Scientist: We have a 63-residue minibinder against a helix-hairpin-helix DNA-binding motif class 1 domain-containing protein from Bacillaceae.

Target: MVDVKGAVAKPGVYEVAADARVRDVIALAGGLTDEADETKINLAAKVRDEMMIYVPAKDEAAPASDAVGKSPSDGARDGPQVAVNTATEEELMQLPGIGPAKAKAIIAYREEHGPFQRVEDLLNVTGIGEKTLEKLKPYLLVP

Starting design: SPPFFDDELVSEIMDEFFESPEYREWLRELREGKFGGNRRAAAKKYYRLLKDYVEKQKAARRQ

Folding the sequences together gives this model.
Amino acid sequence: MVDVKGAVAKPGVYEVAADARVRDVIALAGGLTDEADETKINLAAKVRDEMMIYVPAKDEAAPASDAVGKSPSDGARDGPQVAVNTATEEELMQLPGIGPAKAKAIIAYREEHGPFQRVEDLLNVTGIGEKTLEKLKPYLLVP
Amino acid sequence: SPPFFDDELVSEIMDEFFESPEYREWLRELREGKFGGNRRAAAKKYYRLLKDYVEKQKAARRQ
């Protein structure tokens, strides 16, 4: 059973085959809506039993602007994209320099020691040194 | 200059850990339910084994 929430035509719980992918479950839910942000979801990922699939909507409020995109940017889009304290292994692996081993190490560290308080606390994780942390900083949300 | 263990070298060692008998045993314990669904206990053991493996390999490579 897989729970589908967010910007899909029919949110709900769907029974799927063990080899099903996220795209297959979304197709059962009637597909993505026009407001779905496909960039935030991995359609190729395999589903697991009791998995929740959340399809986020686009972040933008509906602007009133007409033909000219004049939306001022306050740098909110330059912020981190991966929440280190809640990210899954797969989400962590999307970071530069983070493979399966480092992603597992991050998760194991936070399970043992609790949530990271500062980005520099990642240096405590085996396999994450200064070079790796510098690559990660633009993409991380800590805490 | 002295030997230096940068992130790439440690990352290679960590990838080698997946082929170690320590990891295979941990994975078997996890699949067999030896942790009783206690994810924190499983994670703590995983991290300890990984750290020990990495330190052993770093010590061996200093020679």

How does it sit?

Colleague: Every structure and outcome here is computed, with no assay behind it. On the binder's first helix, D7 hydrogen-bonds to the target's G129, K131 and T132, while M14 and F18 lie around target A101. On its third helix, A43 and K44 meet target A108, E111 and E112, and Y47 hydrogen-bonds to N124 and T126. Changes are always in the binder, and residues numbered from 100 up are the target's. Each step is compared with the template, the best design so far.

Scientist: Is P2->S/S11->D an upgrade?

Colleague: No, a predicted downgrade. P2, in a loop, has no stable contact, and S11 only grazes K102. The variant cannot be placed reliably, so the cause is unclear.

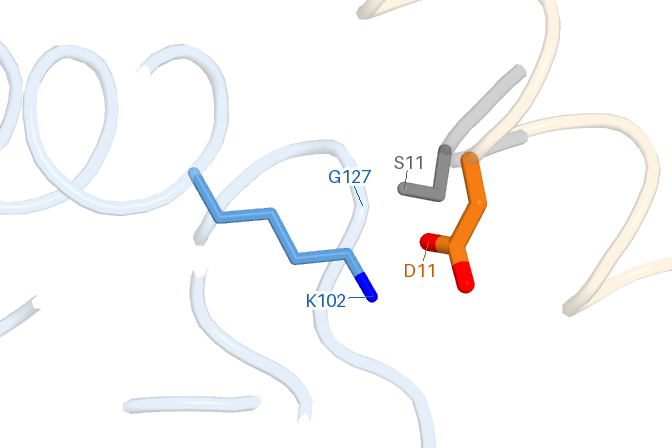
S11->D overlaid on the earlier pose near K102 and G127, with the old side chain gray, the new one orange and target residues blue. Throughout, dashed lines are the polar contacts of just the one model drawn; a bond that most other predictions lack is treated as absent in the text.

Scientist: Is D7->E/K56->R enhancing, neutral or detrimental for affinity?

Colleague: Enhancing, by prediction, and this becomes the template. E7 keeps the hydrogen bonds to G129 and T132, though not to K131, and binder Y46 gains contact with A108. Position 56 stays off the interface. The longer glutamate may reach the target backbone more comfortably, but the changes aren't separated.

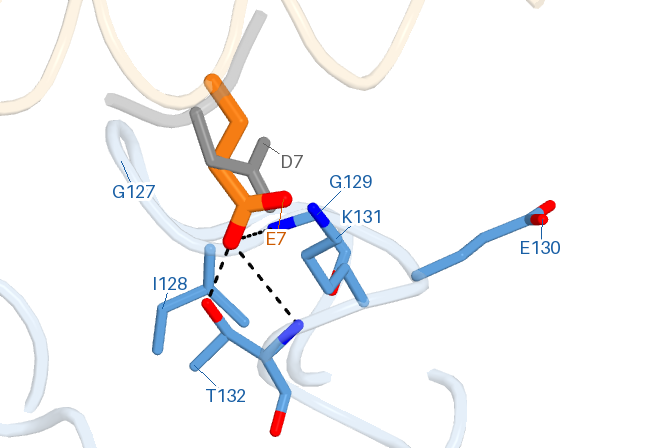
D7->E beside target G129, K131 and T132, with the old binder overlaid on the new pose.

Scientist: Would F18->L/Y46->F be a stronger or weaker candidate?

Colleague: Stronger, the model suggests, so both carry forward. L18 still covers P100, A101 and K104, and F46 still lies against K104 and A108. Binder R39 gains contact with E111 as R40 loses a hydrogen bond there. Slightly smaller nonpolar groups may fit this surface better.

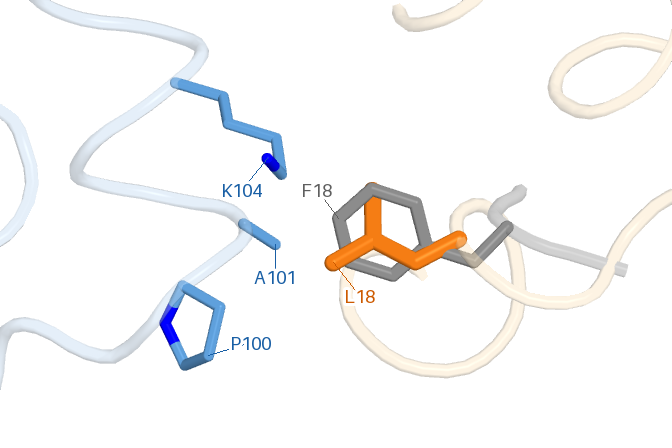
F18->L beside target P100, A101 and K104.

Scientist: How does F4->Y/K58->A affect recognition of the target?

Colleague: Predicted recognition is essentially the same, and the template stays. Neither position holds a lasting contact before or after, and losing the contact between binder R39 and E111 has no evident cost.

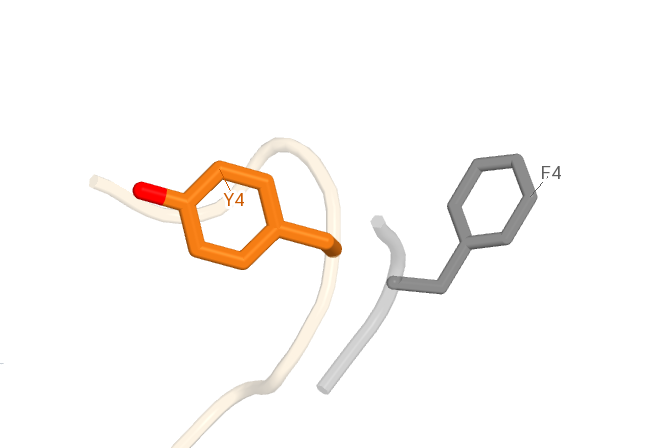
F4->Y, with no target residue close enough to draw.

Scientist: Does F4->Y/K44->R disrupt association?

Colleague: No, association looks unaffected in the model, so neither is kept. Y4 remains clear of the target, and R44 rests against E112 as lysine did, with the same positive charge.

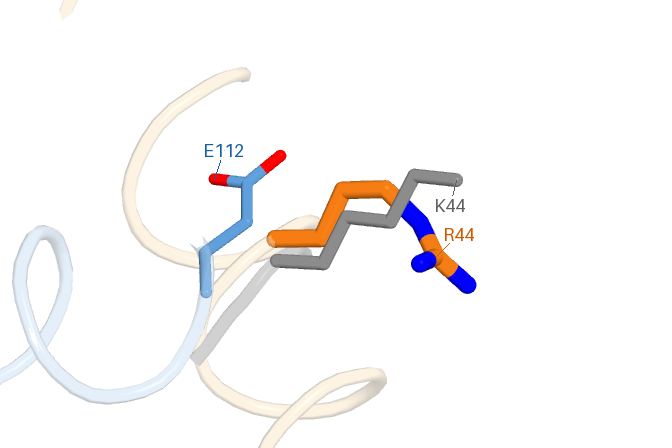
K44->R beside target E112.

Scientist: Which binds more tightly, K44->N/V54->N or the template?

Colleague: The template, by a wide predicted margin. The variant has no dependable pose. Asparagine removes the long, positive side chain beside E112 and makes position 54, which skims T126, polar. Either could matter.

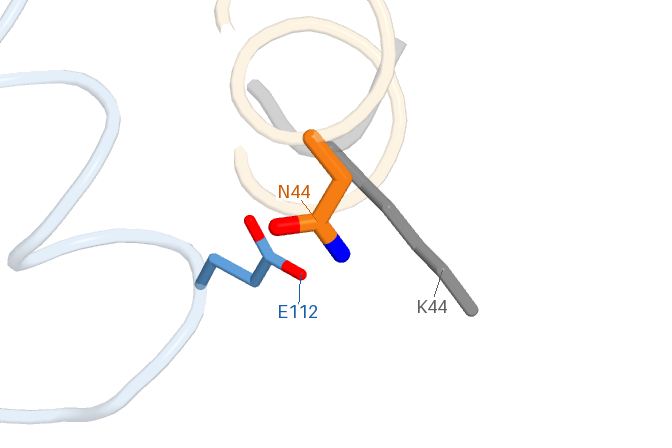
K44->N near target E112, overlaid on the earlier pose.

Scientist: Would D15->W/L18->Q be an upgrade?

Colleague: No, a large predicted downgrade, again without a reliable pose. Glutamine puts a polar amide where leucine covered P100, A101 and K104. Tryptophan may also crowd a position that only brushed A101.

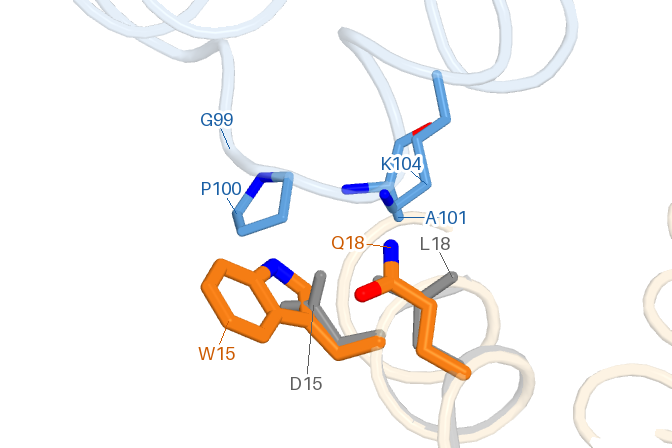
D15->W/L18->Q near target P100, A101 and K104, overlaid on the earlier pose.

Scientist: How would you classify the effect of M14->L/L50->I on affinity?

Colleague: Detrimental in the prediction. L14 keeps K102 and T126 but loses methionine's contact with A101. I50, like leucine, only skims A105, now brushing A101 too. A branched side chain at 14 may span this patch less well than flexible methionine.

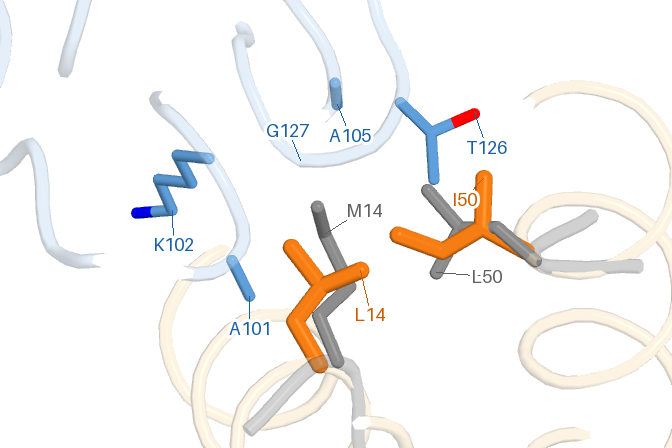
M14->L/L50->I among target A101, K102, A105 and T126.

Scientist: Is F4->Y/K51->E a stronger or weaker candidate?

Colleague: Predicted to be stronger, and it is the new template. Y4 has no persistent contact, and E51 grazes T126 as lysine did, so the contacts don't explain it. Earlier pairs containing F4->Y were neutral, which hints at the charge reversal without isolating it.

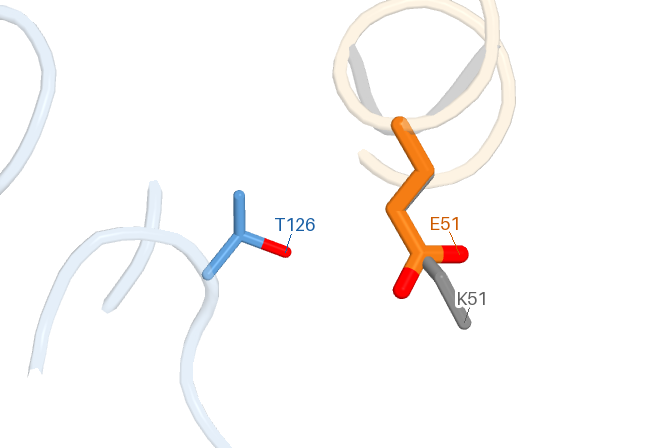
K51->E beside target T126.

Scientist: Help me understand what F5->Y/K44->R does to recognition.

Colleague: Computed recognition hardly moves, and the template stands. R44 forms a salt bridge with E112, while Y5 gives up the contacts F5 made with G127 and G129. The gain and loss may cancel.

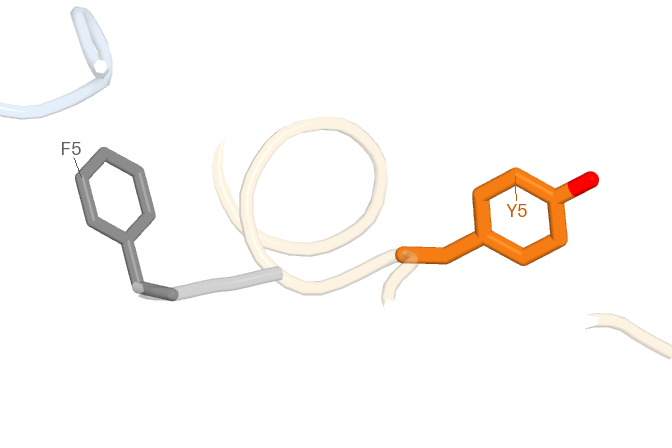
F5->Y with the old binder overlaid on the new pose and no target residue near enough to draw.

Scientist: Is association disrupted by E7->D/M14->E?

Colleague: Yes, severely, in the prediction. In this template E7 hydrogen-bonds to the backbone of E130, K131 and T132, whereas the shorter D7 holds only T132. E14 forms a salt bridge with K102 but abandons methionine's packing across A101, K102 and T126. One charge pair apparently cannot repay those losses.

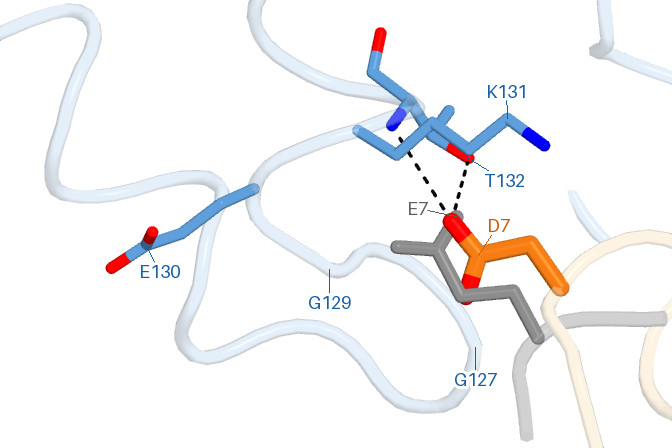
E7->D beside target G129, E130, K131 and T132.

Scientist: Between P3->Y/K44->R and the template, which binds more tightly?

Colleague: The variant is predicted to, and it takes over as template. Position 3 makes no regular contact as either residue, and R44 lies against E112 as lysine did. Earlier pairs with K44->R were neutral, so the loop change may help indirectly, but the contacts offer no explanation.

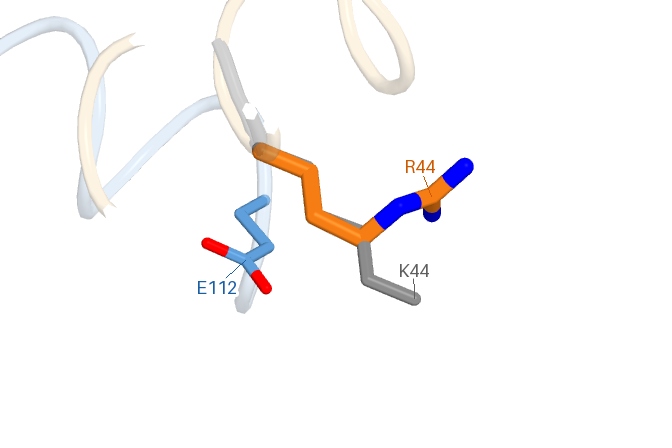
K44->R next to target E112.

Scientist: Does Y4->F/Y23->L count as an upgrade?

Colleague: No, the model makes it a steep downgrade. Y4 now rests on K131, a contact phenylalanine loses. L23, on the second helix, loses tyrosine's light touch on K104, and binder R40 loses its hydrogen bond to the E112 backbone. Y23 might also support the binder's fold.

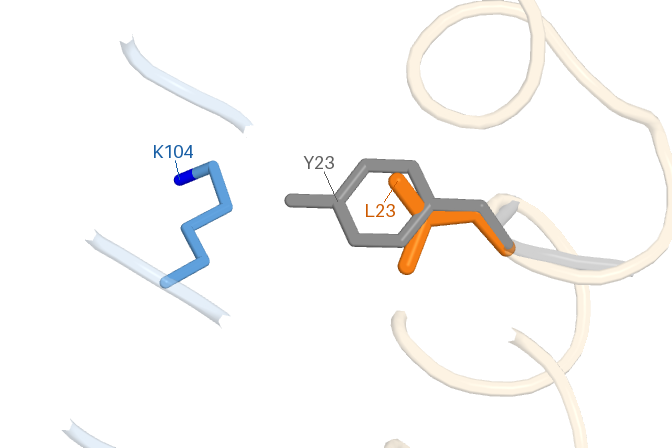
Y23->L near target K104.

Scientist: Enhancing, neutral or detrimental for Y4->E/Y47->F?

Colleague: Detrimental to predicted affinity. F47 still sits on A105 and Y109 and adds A108, but without the hydroxyl the hydrogen bonds to N124 and T126 vanish. E4 only grazes K131, where tyrosine packed. Extra packing nearby doesn't seem to compensate.

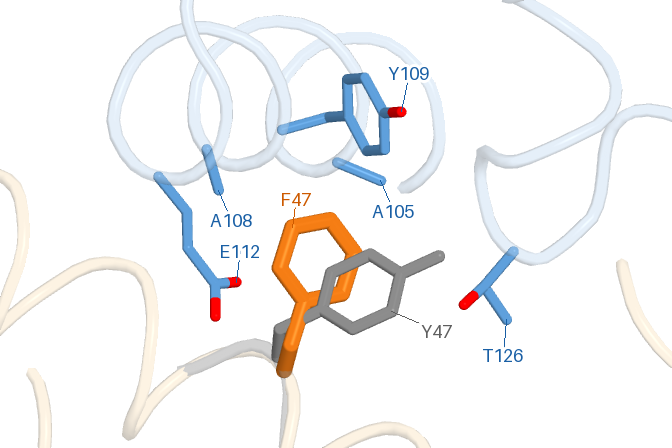
Y47->F among target A105, A108, Y109 and T126, with the old binder overlaid on the new pose.

Scientist: Would A43->G/L50->K make a stronger or weaker candidate?

Colleague: Much weaker by prediction, with no trustworthy pose. Glycine removes the methyl group that meets A108 and E111, and it tends to loosen helices. Lysine brings a charge close to nonpolar A105. Both are plausible causes.

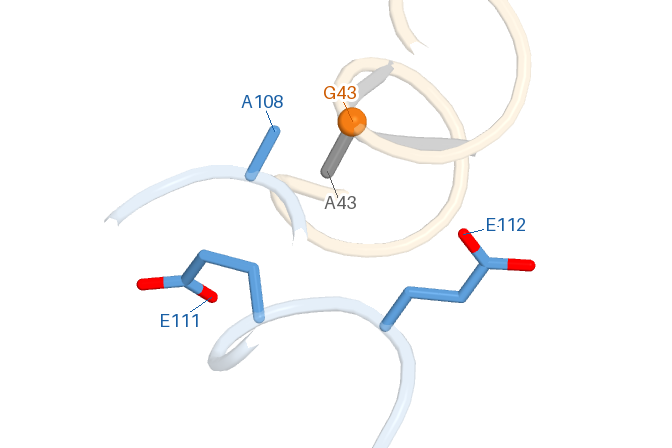
A43->G near target A108, E111 and E112, overlaid on the earlier pose.

Scientist: What happens to recognition with L18->F/R40->K?

Colleague: Modelled recognition suffers badly. F18 touches the same residues as leucine. K40 shifts to E111, giving up arginine's packing and backbone hydrogen bond at E112. Binder R39 also loses E111, and E51 loses a hydrogen bond it makes to T126 in this template. The visible damage points toward position 40, though phenylalanine may contribute.

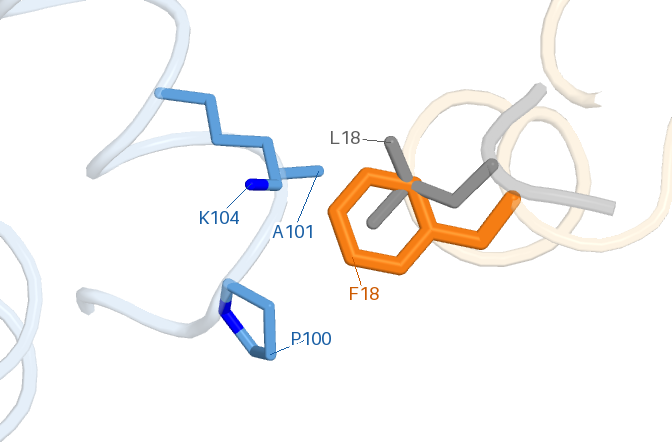
L18->F beside target P100, A101 and K104.

Scientist: Does R39->H/F46->Q disrupt association?

Colleague: Yes, predicted association weakens. H39 only brushes E111, where arginine packed, and Q46 keeps little of phenylalanine's contact with K104 and A108. The E51 hydrogen bond goes too. These sites seem to prefer a long positive side chain and an aromatic ring, respectively.

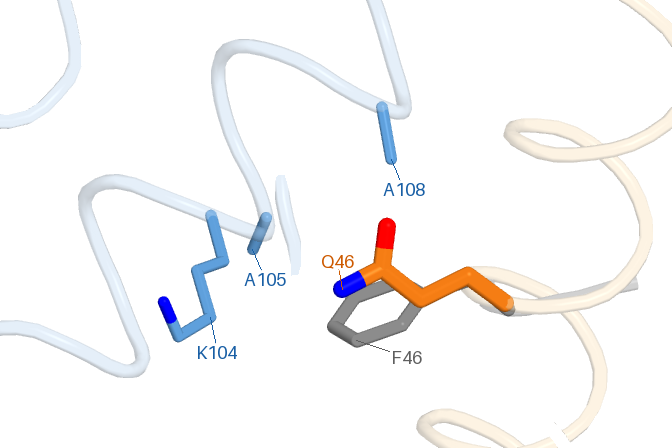
F46->Q beside target K104, A105 and A108.

Scientist: Compare M14->Q/R39->W with the template: which is tighter?

Colleague: The template, by far, in the model. Q14 hydrogen-bonds to the T126 backbone but loses methionine's packing. W39 leaves E111 for the target's R23 and L43. A new salt bridge from binder E8 to K131 doesn't rescue it. As with glutamate at 14, a polar contact seems a poor trade for nonpolar coverage.

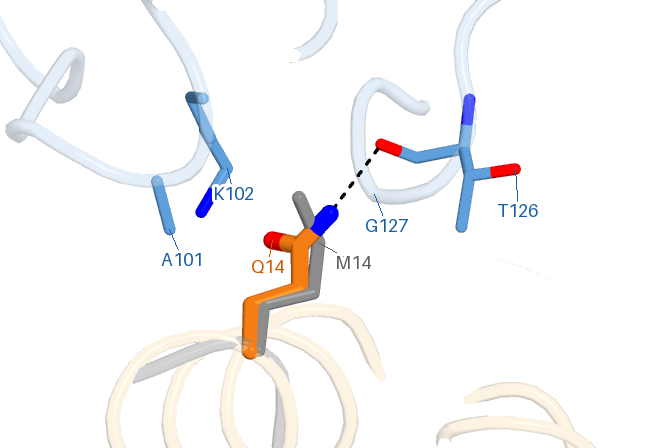
M14->Q among target A101, K102 and T126, with the old binder overlaid on the new pose.

Scientist: Is S11->D/E19->N an upgrade?

Colleague: No, more of a predicted sidegrade, so it isn't kept. D11 turns serine's hydrogen bond with K102 into a salt bridge, but E7 loses its bond to G129 and E51 its bond to T126. Position 19 stays out of contact. Aspartate at 11 is tolerated here, so the first step's setback may reflect P2->S or that earlier template.

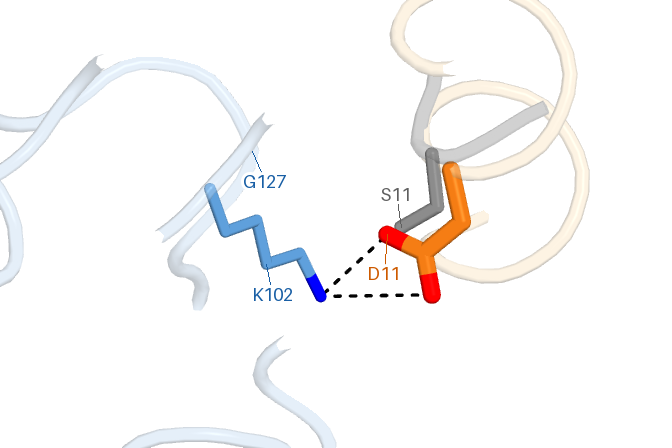
S11->D beside target K102 and G127.

Scientist: Which design comes out best overall?

Colleague: The one carrying P3->Y/F4->Y/D7->E/F18->L/K44->R/Y46->F/K51->E/K56->R. Its predicted binding is far better than the start's, and its interface is modelled with confidence.

Final design: SPYYFDEELVSEIMDEFLESPEYREWLRELREGKFGGNRRAAARKFYRLLEDYVERQKAARRQ

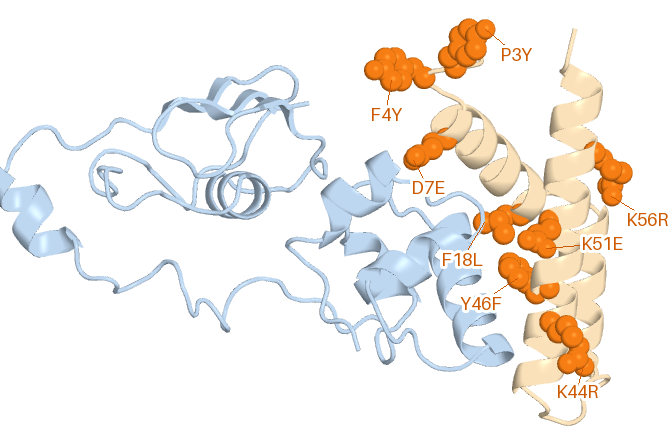
The final complex, with the target pale blue, the binder pale orange and side chains that differ from the start as orange spheres.

Scientist: So what does this target want from a binder?

Colleague: The changes came in pairs, so preferences at single positions are inferences. On the first helix, the predictions favor glutamate at 7 to reach the target backbone from G129 to T132, methionine at 14 across A101, K102 and T126, and leucine at 18 near P100. Serine or aspartate at 11 can engage K102, and tyrosine at 4, in the preceding loop, can rest on K131.

On the third helix, they favor arginines at 39 and 40 and arginine or lysine at 44, facing the acidic E111 and E112. They also favor alanine at 43 against A108, phenylalanine at 46, tyrosine at 47 with its hydroxyl toward N124 and T126, and glutamate at 51 beside T126.

They argue against polar or charged replacements at 14, 18, 46 and 50, glycine at 43, and stripping Y47 of its hydroxyl or Y23 of its ring. They also discourage giving up existing packing or backbone hydrogen bonds to gain a salt bridge.